An antibody that binds a mostly helical surface has to cope with mixed chemistry. Here arginines stand close to acids, small alanines and glycines offer shallow footholds, and neutral polar side chains fill the gaps between them. A binder must cover the apolar patches, answer each charge with the right partner, and leave few polar groups without one. The target is the phage tail assembly protein of Pandoraea sp. ISTKB, possibly a single domain of it, and the binder is an antibody Fv. Every structure and every outcome described here was computed by a model; no experiment has tested any of them.

Target sequence: MPEAKKLETISVPLTYPIDINGVKVDVLTMRRPKVRDTRAAQQTSGGDDGEYEIHLFAALIGGAPSDLDALDMEDYDALQNAFRRFRSVRREANGGRGEDVRQASGAGAGGES

Starting binder, heavy then light variable domain: VH: QVQLQQSGAELVRAGSSVKMSCKASGYTSFDGIINWVKQRPGQGLEWIGYISTHSDKTSYNEKFKGKTTLTVDRSSSTAYMQLRSLTSEDAAVYFCARVEIDLTNGESQVRISWGQGTTLTVSS VL: DIQMTQTTSSLSASLGDRVTISCRASQDVSNYLNWYQQKPDGTVKLLIYYASSLASGVPSRFSGSGSGTDYSLTISNLEHEDIATYFCQQVKSSPQTFGGGTKLEIK

In silico complex, binder last:
Amino acid sequence: MPEAKKLETISVPLTYPIDINGVKVDVLTMRRPKVRDTRAAQQTSGGDDGEYEIHLFAALIGGAPSDLDALDMEDYDALQNAFRRFRSVRREANGGRGEDVRQASGAGAGGES
Amino acid sequence: QVQLQQSGAELVRAGSSVKMSCKASGYTSFDGIINWVKQRPGQGLEWIGYISTHSDKTSYNEKFKGKTTLTVDRSSSTAYMQLRSLTSEDAAVYFCARVEIDLTNGESQVRISWGQGTTLTVSS
Amino acid sequence: DIQMTQTTSSLSASLGDRVTISCRASQDVSNYLNWYQQKPDGTVKLLIYYASSLASGVPSRFSGSGSGTDYSLTISNLEHEDIATYFCQQVKSSPQTFGGGTKLEIK
């Protein structure tokens, strides 16, 4: 059987463009995360959950944490959704619907972005 | 290469305060987590806390909360640690250490850079 | 708080030997454990992160192993520059904590 193709990157269009080093940026590209990326972010954050995700996403877009500080929360939620799409339930198990564009919510609220 | 240059040795009187510095250079971004570590002579390492250079968020070991204040000056790429109400128990070497994710080989790797240490002596 | 214990405070070995330094955590650290080398002049560098990942520029004669609460640093083919004190550190949870250190001397 041929190997299943996997998505290597996700482009995240920004609703509210940001400025990075004098350049207007209206899209961020997130590369597919590997386990080593999550381990590196945990090492960097030293067990602080508030720092973990920002360092992880900065690494996955090839930028720095301060680049993400400028994002509108709607666009940050879009980065979270892109990350979850890489980790979504496989299409075979779910028929390739709904779950690819909607992720299970986090604690407390229906947290789709 | 990221380098952390710490301020020189300090001799200070008990009861006073001292502020030491950790200047970062040689990196594309100042963003990171800067940890501070205490080492008393002939003893191991104690984690004091960290400061996030992008958000100014701090996290302290409870043992050091009343003793220590961590700050950063982004315009000079310098982190600071202030120790107050000095006693002989504060005499030590103090290190800063910056933790970052290194993407040089296209994969996330951890790089930790340590300063050379600042020796604090406390006089009576 | 997670206490880190290195029960061997010093050890002595010969050039070319293989030594193993142990580190025990008071609770699971899920491989979020680093090893550091502190040279006699006081300089500190990272050797191993995430229990077994070799830091950039570190010779492959250094290796880390273990899981859960029990971790080890192994140094093969000891050289004179390996004279140092070795510390483990957990970064699973705050506060981060270090082991007491193991001083390696070469006779």
């Amino acid at each position: 059987m041929p190997e299943a193709k996997k998505l290597e990157t996700i482009s995240v269009p920004l609703t509210y463009p940001i400025d990075i080093n004098g350049v207007k940026v209206d899209v961020l590209t997130m590369r597919r995360p590997k386990v080593r990326d999550t381990r590196a972010a945990q090492q960097t954050s030293g067990g602080d959950d508030g720092e973990y995700e920002i360092h992880l996403f900065a690494a996955l877009i090839g930028g720095a944490p301060s680049d993400l500080d400028a994002l509108d929360m709607e666009d940050y939620d879009a980065l979270q959704n892109a990350f979850r799409r890489f980790r979504s339930v496989r299409r075979e198990a779910n028929g390739g619907r709904g779950e690819d564009v909607r992720q299970a919510s986090g604690a407390g609220a229906g947290g789709e972005s | 290469q990221v380098q952390l240059q710490q301020s020189g040795a300090e001799l200070v009187r008990a009861g006073s305060s001292v502020k030491m510095s950790c200047k970062a250079s040689g990196y594309t971004s100042f963003d990171g987590i800067i940890n501070w570590v205490k080492q008393r002579p002939g003893q191991g390492l104690e984690w004091i806390g960290y400061i996030s250079t992008h958000s100014d968020k701090t996290s302290y070991n409870e043992k050091f909360k009343g003793k220590t204040t961590l700050t950063v000056d982004r315009s000079s790429s310098t982190a600071y640690m202030q120790l107050r109400s000095l006693t002989s128990e504060d005499a030590a070497v103090y290190f800063c250490a910056r933790v970052e994710i290194d993407l040089t080989n296209g994969e996330s790797q951890v790089r930790i850079s340590w300063g050379q240490g600042t020796t604090l002596t406390v006089s009576s | 708080d997670i206490q880190m214990t290195q029960t061997t405070s010093s050890l002595s070995a010969s050039l070319g030997d293989r030594v193993t330094i142990s580190c025990r955590a008071s609770q699971d650290v899920s491989n979020y454990l680093n090893w550091y080398q502190q040279k006699p002049d006081g300089t500190v560098k990272l050797l191993i992160y995430y229990a077994s990942s070799l830091a950039s520029g570190v010779p492959s004669r250094f290796s880390g192993s273990g899981s859960g609460t029990d971790y080890s640093l192994t140094i093969s083919n000891l050289e004179h520059e390996d004279i140092a004190t070795y510390f483990c550190q957990q970064v699973k949870s705050s506060p981060q904590t270090f082991g007491g250190g193991t001083k390696l001397e070469i006779k």

Residues are numbered sequentially along each chain shown, not by an antibody scheme. Binder residues carry the prefix H: or L:, and residues without a prefix belong to the target. The site includes the helical residues R36, D37, R39, A40, Q42, Q43 and T44, the acids D48, E51 and D69, the loop glycines G46, G47 and G62, and a patch around A59, A64, P65 and S66. In the starting design, the heavy chain spanned most of this surface, while the light chain sat over R39, Q42 and Q43. That design was the first reference.

The first design carried L:Y49W, in the framework beside CDR-L2. The L:Y49W variant was predicted to bind the target much more tightly than the reference. L:Y49 had made only slight contact with Q43, whereas L:W49 lay against R36, R39 and A40. The larger aromatic surface probably covers the arginine side chains and the alanine better. Nearby, H:Y50 exchanged its hydrogen bond with D48 for one to the backbone of G46. L:W49 was carried forward in the new reference.

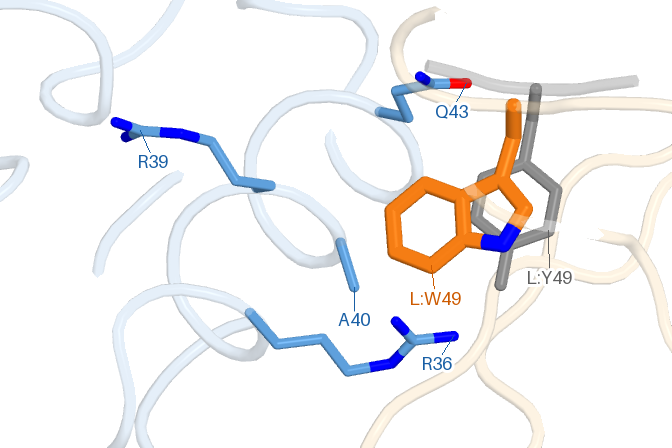
L:Y49W, with the old side chain in gray, the new one in orange and target residues R36, R39, A40 and Q43 in blue. The close-ups each come from a single predicted structure, whose polar contacts are dashed; some don't hold up in repeat predictions, and the text doesn't count them.

The next design combined H:S29Y + H:D31F in CDR-H1, H:S108H in CDR-H3 and L:Y32D in CDR-L1. Predicted effect on affinity, H:S29Y + H:D31F + H:S108H + L:Y32D: strongly detrimental. In the reference, H:D31 hydrogen-bonded to S66 and touched A64 and P65, H:S108 hydrogen-bonded to R31 and D37, and L:Y32 rested on R39 and Q42; H:S29 made little contact. The model could not place the variant reliably, so its new contacts cannot be read. The loss belongs to the group, and the reference stood.

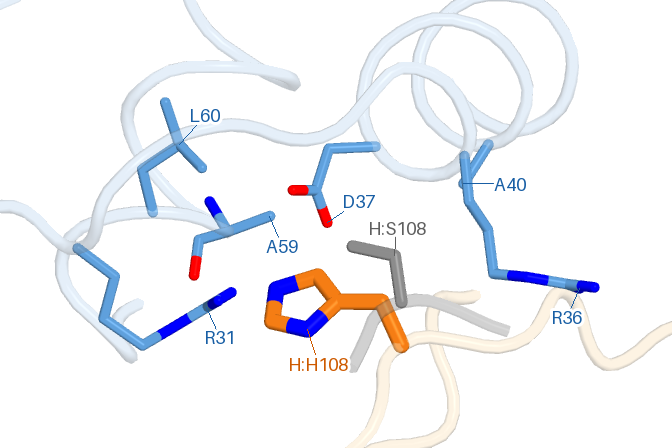
H:S108H, shown with target residues R31, R36, D37, A40, A59 and L60.

Then came H:I33S in CDR-H1, with L:W49Y, L:S53N in CDR-L2 and L:S94L in CDR-L3. The H:I33S + L:W49Y + L:S53N + L:S94L mutant was expected to bind the target far less avidly than the reference. L:Y49 fell back to a slight touch on Q43, giving up R36, R39 and A40. H:I33 had rested on S45; H:S33 instead hydrogen-bonded to the backbone of T44. L:N53 found no steady partner, while L:L94 gained contact with G47 and D48. Undoing L:Y49W, which had been favorable alone, probably accounts for part of the loss, but the other three shares remain unknown. The reference was kept.

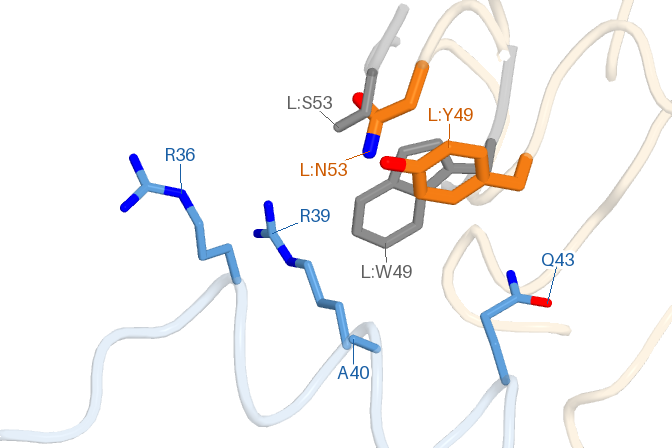
L:W49Y and L:S53N, shown with target residues R36, R39, A40 and Q43.

The following design made one substitution, H:S52L, in CDR-H2. Binding to the target was examined computationally for the H:S52L variant, and the predicted result was a large loss relative to the reference. H:S52 had no steady target contact, yet H:L52 lay against S45 and E51. Elsewhere, H:H54 lost its contact with S66 and L:Y32 its contact with R39, while H:I33 gained T44 and H:I101 gained A40. These contacts do not explain so large a drop. H:S52 stayed in the reference.

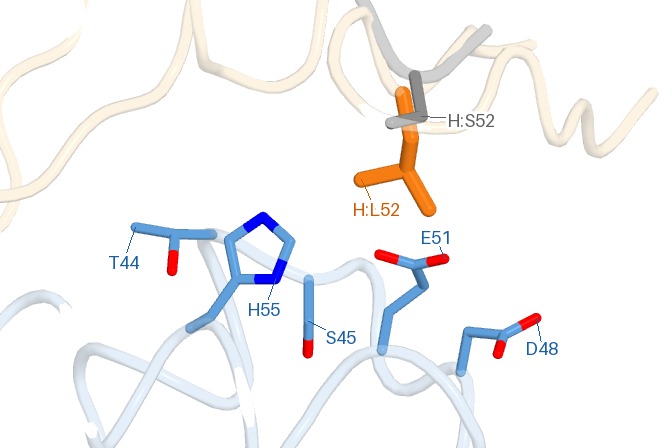
H:S52L, shown with target residues T44, S45, D48, E51 and H55.

Another group followed: H:S29Q + H:D31V in CDR-H1, H:Y50E in CDR-H2 and H:S108I in CDR-H3. The H:S29Q + H:D31V + H:Y50E + H:S108I variant was predicted to bind the target much less tightly than the reference. Before the change, H:D31 served S66, H:Y50 hydrogen-bonded to the backbone of G46, and H:S108 hydrogen-bonded to R31 and D37. Again the modelled complex had no dependable placement, so neither the new contacts nor the separate contributions can be judged. The reference was unchanged.

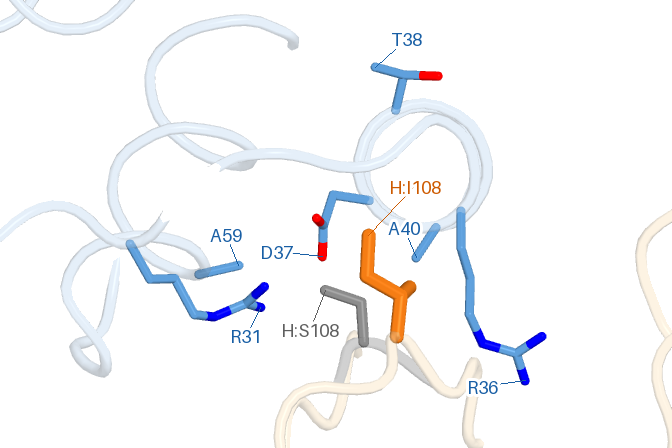
H:S108I, with the variant laid onto the earlier design's pose, shown with target residues R31, R36, D37, T38, A40 and A59.

Next was L:Q96R, in CDR-L3. Predicted effect on affinity, L:Q96R: beneficial. L:Q96 had only grazed G46, while the side chain of L:R96 hydrogen-bonded to that residue's backbone. The likely reason is arginine's greater length and its capacity for hydrogen bonding. H:S55 also came to rest on E51. L:R96 joined L:W49 in the new reference.

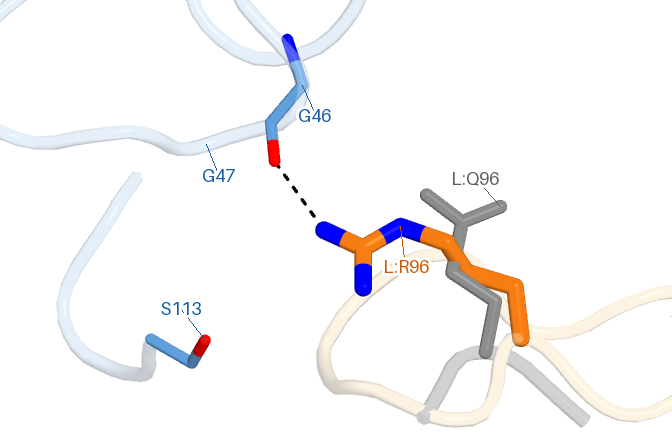
L:Q96R, shown with target residues G46, G47 and S113.

H:S108I was then made alone. The H:S108I mutant was expected to bind the target far less avidly than the reference. H:S108 had hydrogen-bonded to R31 and D37; H:I108 lost both bonds, though it kept its own backbone's hydrogen bond to R36 and lay against D37 and A40. An aliphatic side chain cannot hydrogen-bond, which probably leaves these charged neighbors poorly satisfied. Contacts from H:L103 to A59 and from L:Y32 to R39 also disappeared. Serine was retained.

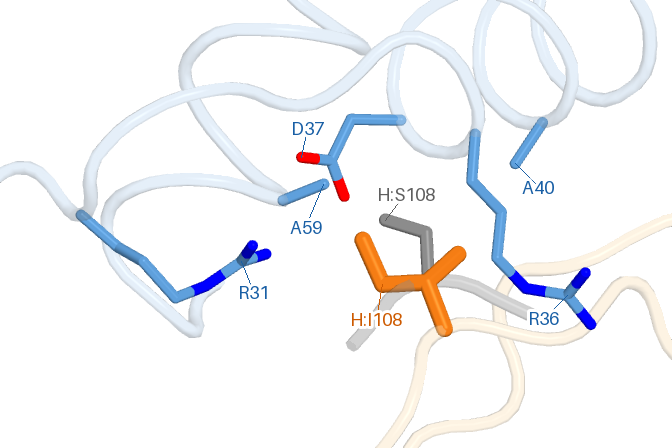
H:S108I, shown with target residues R31, R36, D37, A40 and A59.

In CDR-H2, the next substitution was H:S55D. Binding was examined by prediction for the H:S55D variant, and the result was a large loss relative to the reference. H:S55 rested on E51, and H:D55 stayed there, now placing one negative charge beside another. Repulsion between the two acids is the probable cause. Contacts from H:E107 and H:Q109 to R36 were lost as well. The reference stood.

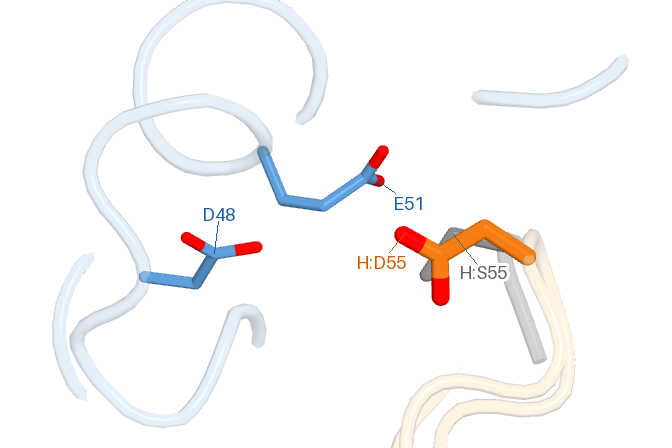
H:S55D, shown with target residues D48 and E51.

H:E100D, in CDR-H3, shortened an acid without changing its charge. The H:E100D variant was predicted to bind the target about as tightly as the reference. Both side chains made only marginal contact with T44, so little was probably at stake. The substitution was not carried forward at this point.

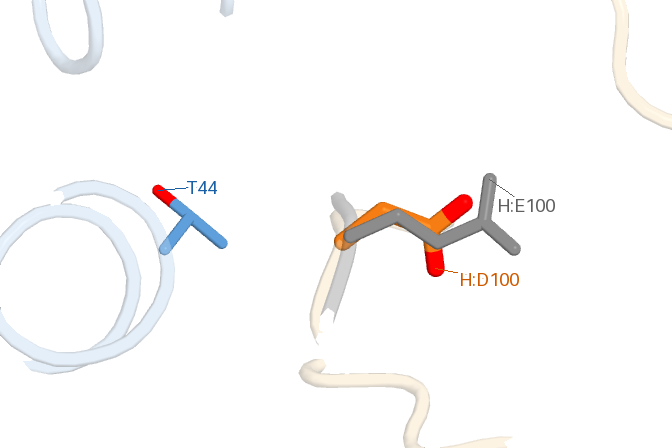
H:E100D, shown with target residue T44.

The next design returned to CDR-L3 with L:R96W. Predicted effect on affinity, L:R96W: detrimental. L:R96 had hydrogen-bonded to the backbone of G46; L:W96 lay against G46 without that bond. Losing the polar contact probably cost more than the aromatic surface returned. H:S55 also left E51, and H:E107 and H:Q109 lost contacts with R36. Arginine remained.

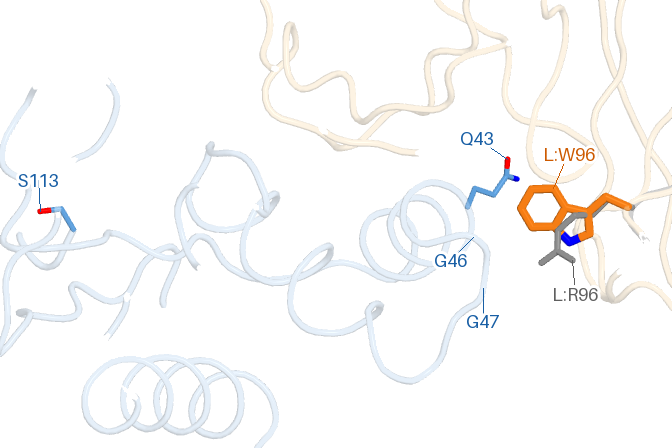
L:R96W, shown with target residues Q43, G46, G47 and S113.

H:L103G removed a side chain from CDR-H3. The H:L103G mutant was expected to bind the target less avidly than the reference. H:L103 had covered A59 and G62, while H:G103 only brushed R31, A59 and G62. The loss of apolar surface is the likely reason. New hydrogen bonds from H:S52 and H:S55 to E51 did not make up for it in the prediction, and leucine was kept.

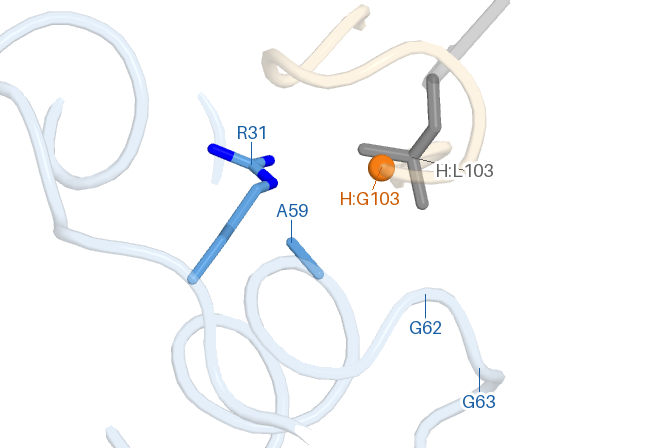
H:L103G, shown with target residues R31, A59, G62 and G63.

In CDR-L1, the substitution was L:Y32M. Binding was examined by prediction for the L:Y32M variant, and the result was parity with the reference. L:Y32 had rested on R39 and Q42; L:M32 kept only Q42. H:E107 and H:Q109 lost contacts with R36, and the backbone hydrogen bond of L:V91 to Q42 vanished. The contacts suggest a loss that the prediction did not show. The reference kept tyrosine.

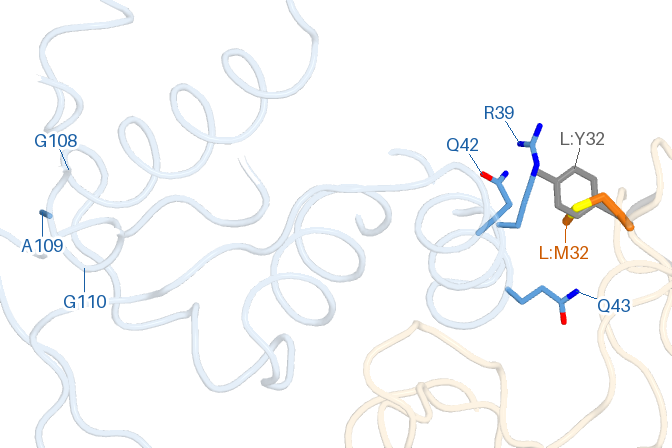
L:Y32M, shown with target residues R39, Q42, Q43, G108, A109 and G110.

Four substitutions came together next: H:I33L in CDR-H1, H:S52L in CDR-H2, H:E100D in CDR-H3 and L:S94L in CDR-L3. The H:I33L + H:S52L + H:E100D + L:S94L variant was predicted to bind the target more tightly than the reference. H:L33 touched T44 as well as G46, H:L52 lay against S45 and E51, H:D100 still only grazed T44, and L:L94 made slight contact with G46. H:S55 now hydrogen-bonded to E51, though H:H54 lost I54 and D69. The added apolar contact may have helped, but the gain cannot be assigned to any one substitution. H:S52L had been unfavorable alone in an earlier reference, so its effect may depend on its surroundings. All four were carried forward.

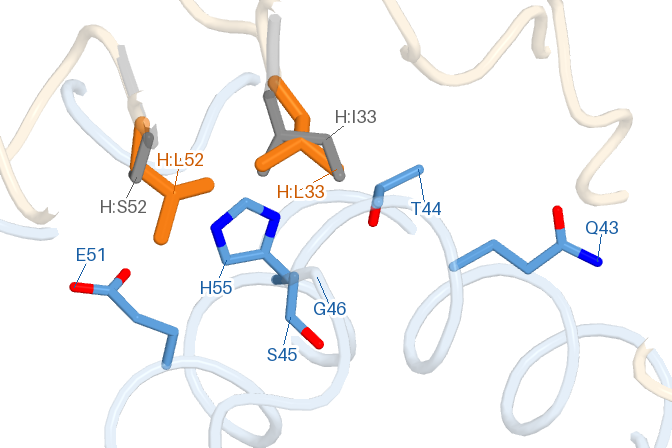
H:I33L and H:S52L, shown with target residues Q43, T44, S45, G46, E51 and H55.

H:L103Y then put an aromatic ring at the CDR-H3 position where glycine had been tried. Predicted effect on affinity, H:L103Y: none expected. H:L103 covered A59 and G62, whereas H:Y103 lay against R31. One contact surface seems to have replaced another, since tyrosine, unlike glycine, still offers a large side chain. The reference kept leucine.

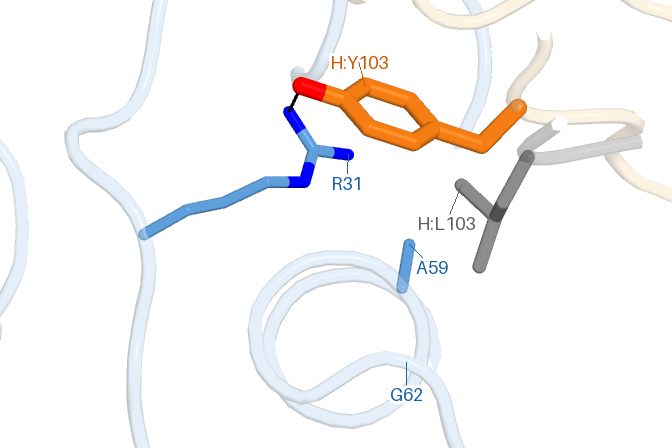
H:L103Y, shown with target residues R31, A59 and G62.

H:Y50F, in CDR-H2, removed a single hydroxyl. The H:Y50F mutant was expected to bind the target just as the reference does. H:Y50 had both touched G46 and hydrogen-bonded to its backbone; H:F50 kept the contact and lost the bond. The retained aromatic ring probably supplies most of what matters here. Tyrosine stayed in the reference.

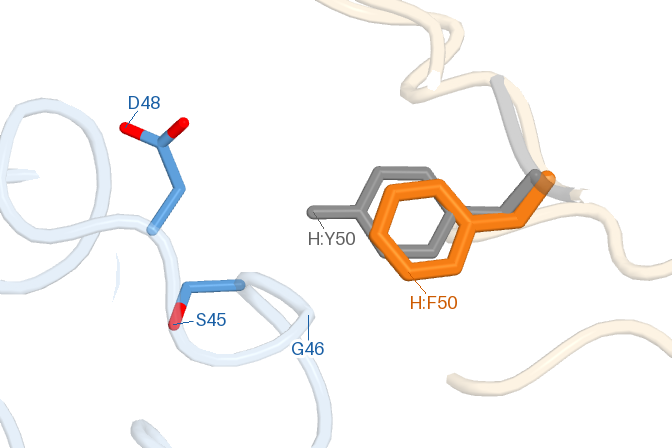
H:Y50F, shown with target residues S45, G46 and D48.

A further group placed H:V99H + H:I101D + H:L103Q in CDR-H3 and L:Y32H in CDR-L1. Binding was examined by prediction for the H:V99H + H:I101D + H:L103Q + L:Y32H variant, and the result was a loss relative to the reference. H:V99 had rested on T44 and H:I101 on A40 and T44; their replacements made only glancing contact. H:Q103 kept A59 but not G62, and L:H32 gained a hydrogen bond to Q42 while losing R39. Putting polar and charged groups where apolar ones had met A40 and T44 is a plausible cause, though the four effects cannot be separated. The reference was unchanged.

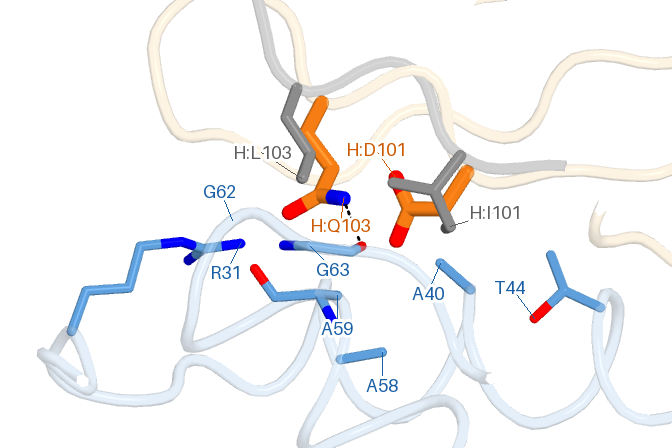
H:L103Q and H:I101D, shown with target residues R31, A40, T44, A58, A59, G62 and G63.

The best design overall therefore carried L:Y49W, L:Q96R, H:I33L, H:S52L, H:E100D and L:S94L, and was predicted to bind far more tightly than the starting design.

Best design, heavy then light variable domain: VH: QVQLQQSGAELVRAGSSVKMSCKASGYTSFDGLINWVKQRPGQGLEWIGYILTHSDKTSYNEKFKGKTTLTVDRSSSTAYMQLRSLTSEDAAVYFCARVDIDLTNGESQVRISWGQGTTLTVSS VL: DIQMTQTTSSLSASLGDRVTISCRASQDVSNYLNWYQQKPDGTVKLLIWYASSLASGVPSRFSGSGSGTDYSLTISNLEHEDIATYFCQQVKSLPRTFGGGTKLEIK

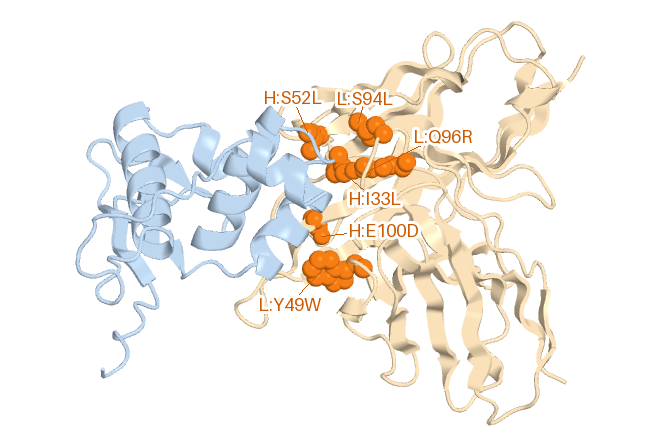
The whole final complex, with the target in pale blue, the binder in pale orange, and side chains that differ from the start as orange spheres.

For this target, the predictions favor a broad aromatic side chain at L:49, where tryptophan covers R36, R39 and A40 and tyrosine does not. At L:96 they favor a long side chain able to hydrogen-bond to the backbone of G46; arginine did better than either glutamine or tryptophan. H:108 calls for a small polar residue beside R31 and D37, and isoleucine is best avoided. H:55 should carry no negative charge, because E51 is close by.

H:103 needs a side chain of some size: leucine and tyrosine were predicted equal, and glycine was worse. H:50 appears to need its aromatic ring more than its hydroxyl, while L:32 accepts tyrosine or methionine. Apolar residues at H:99 and H:101 suit T44 and A40, and H:D31 suits S66, but replacements there were tried only in groups, so these preferences are less certain. Leucines at H:33, H:52 and L:94 are supported only as part of a favorable set, and H:S52L alone is a warning against moving it into another background. H:K57 and H:E107, which pair with D48 and R36, were never varied; keeping those opposite charges is sensible chemistry rather than a tested lesson.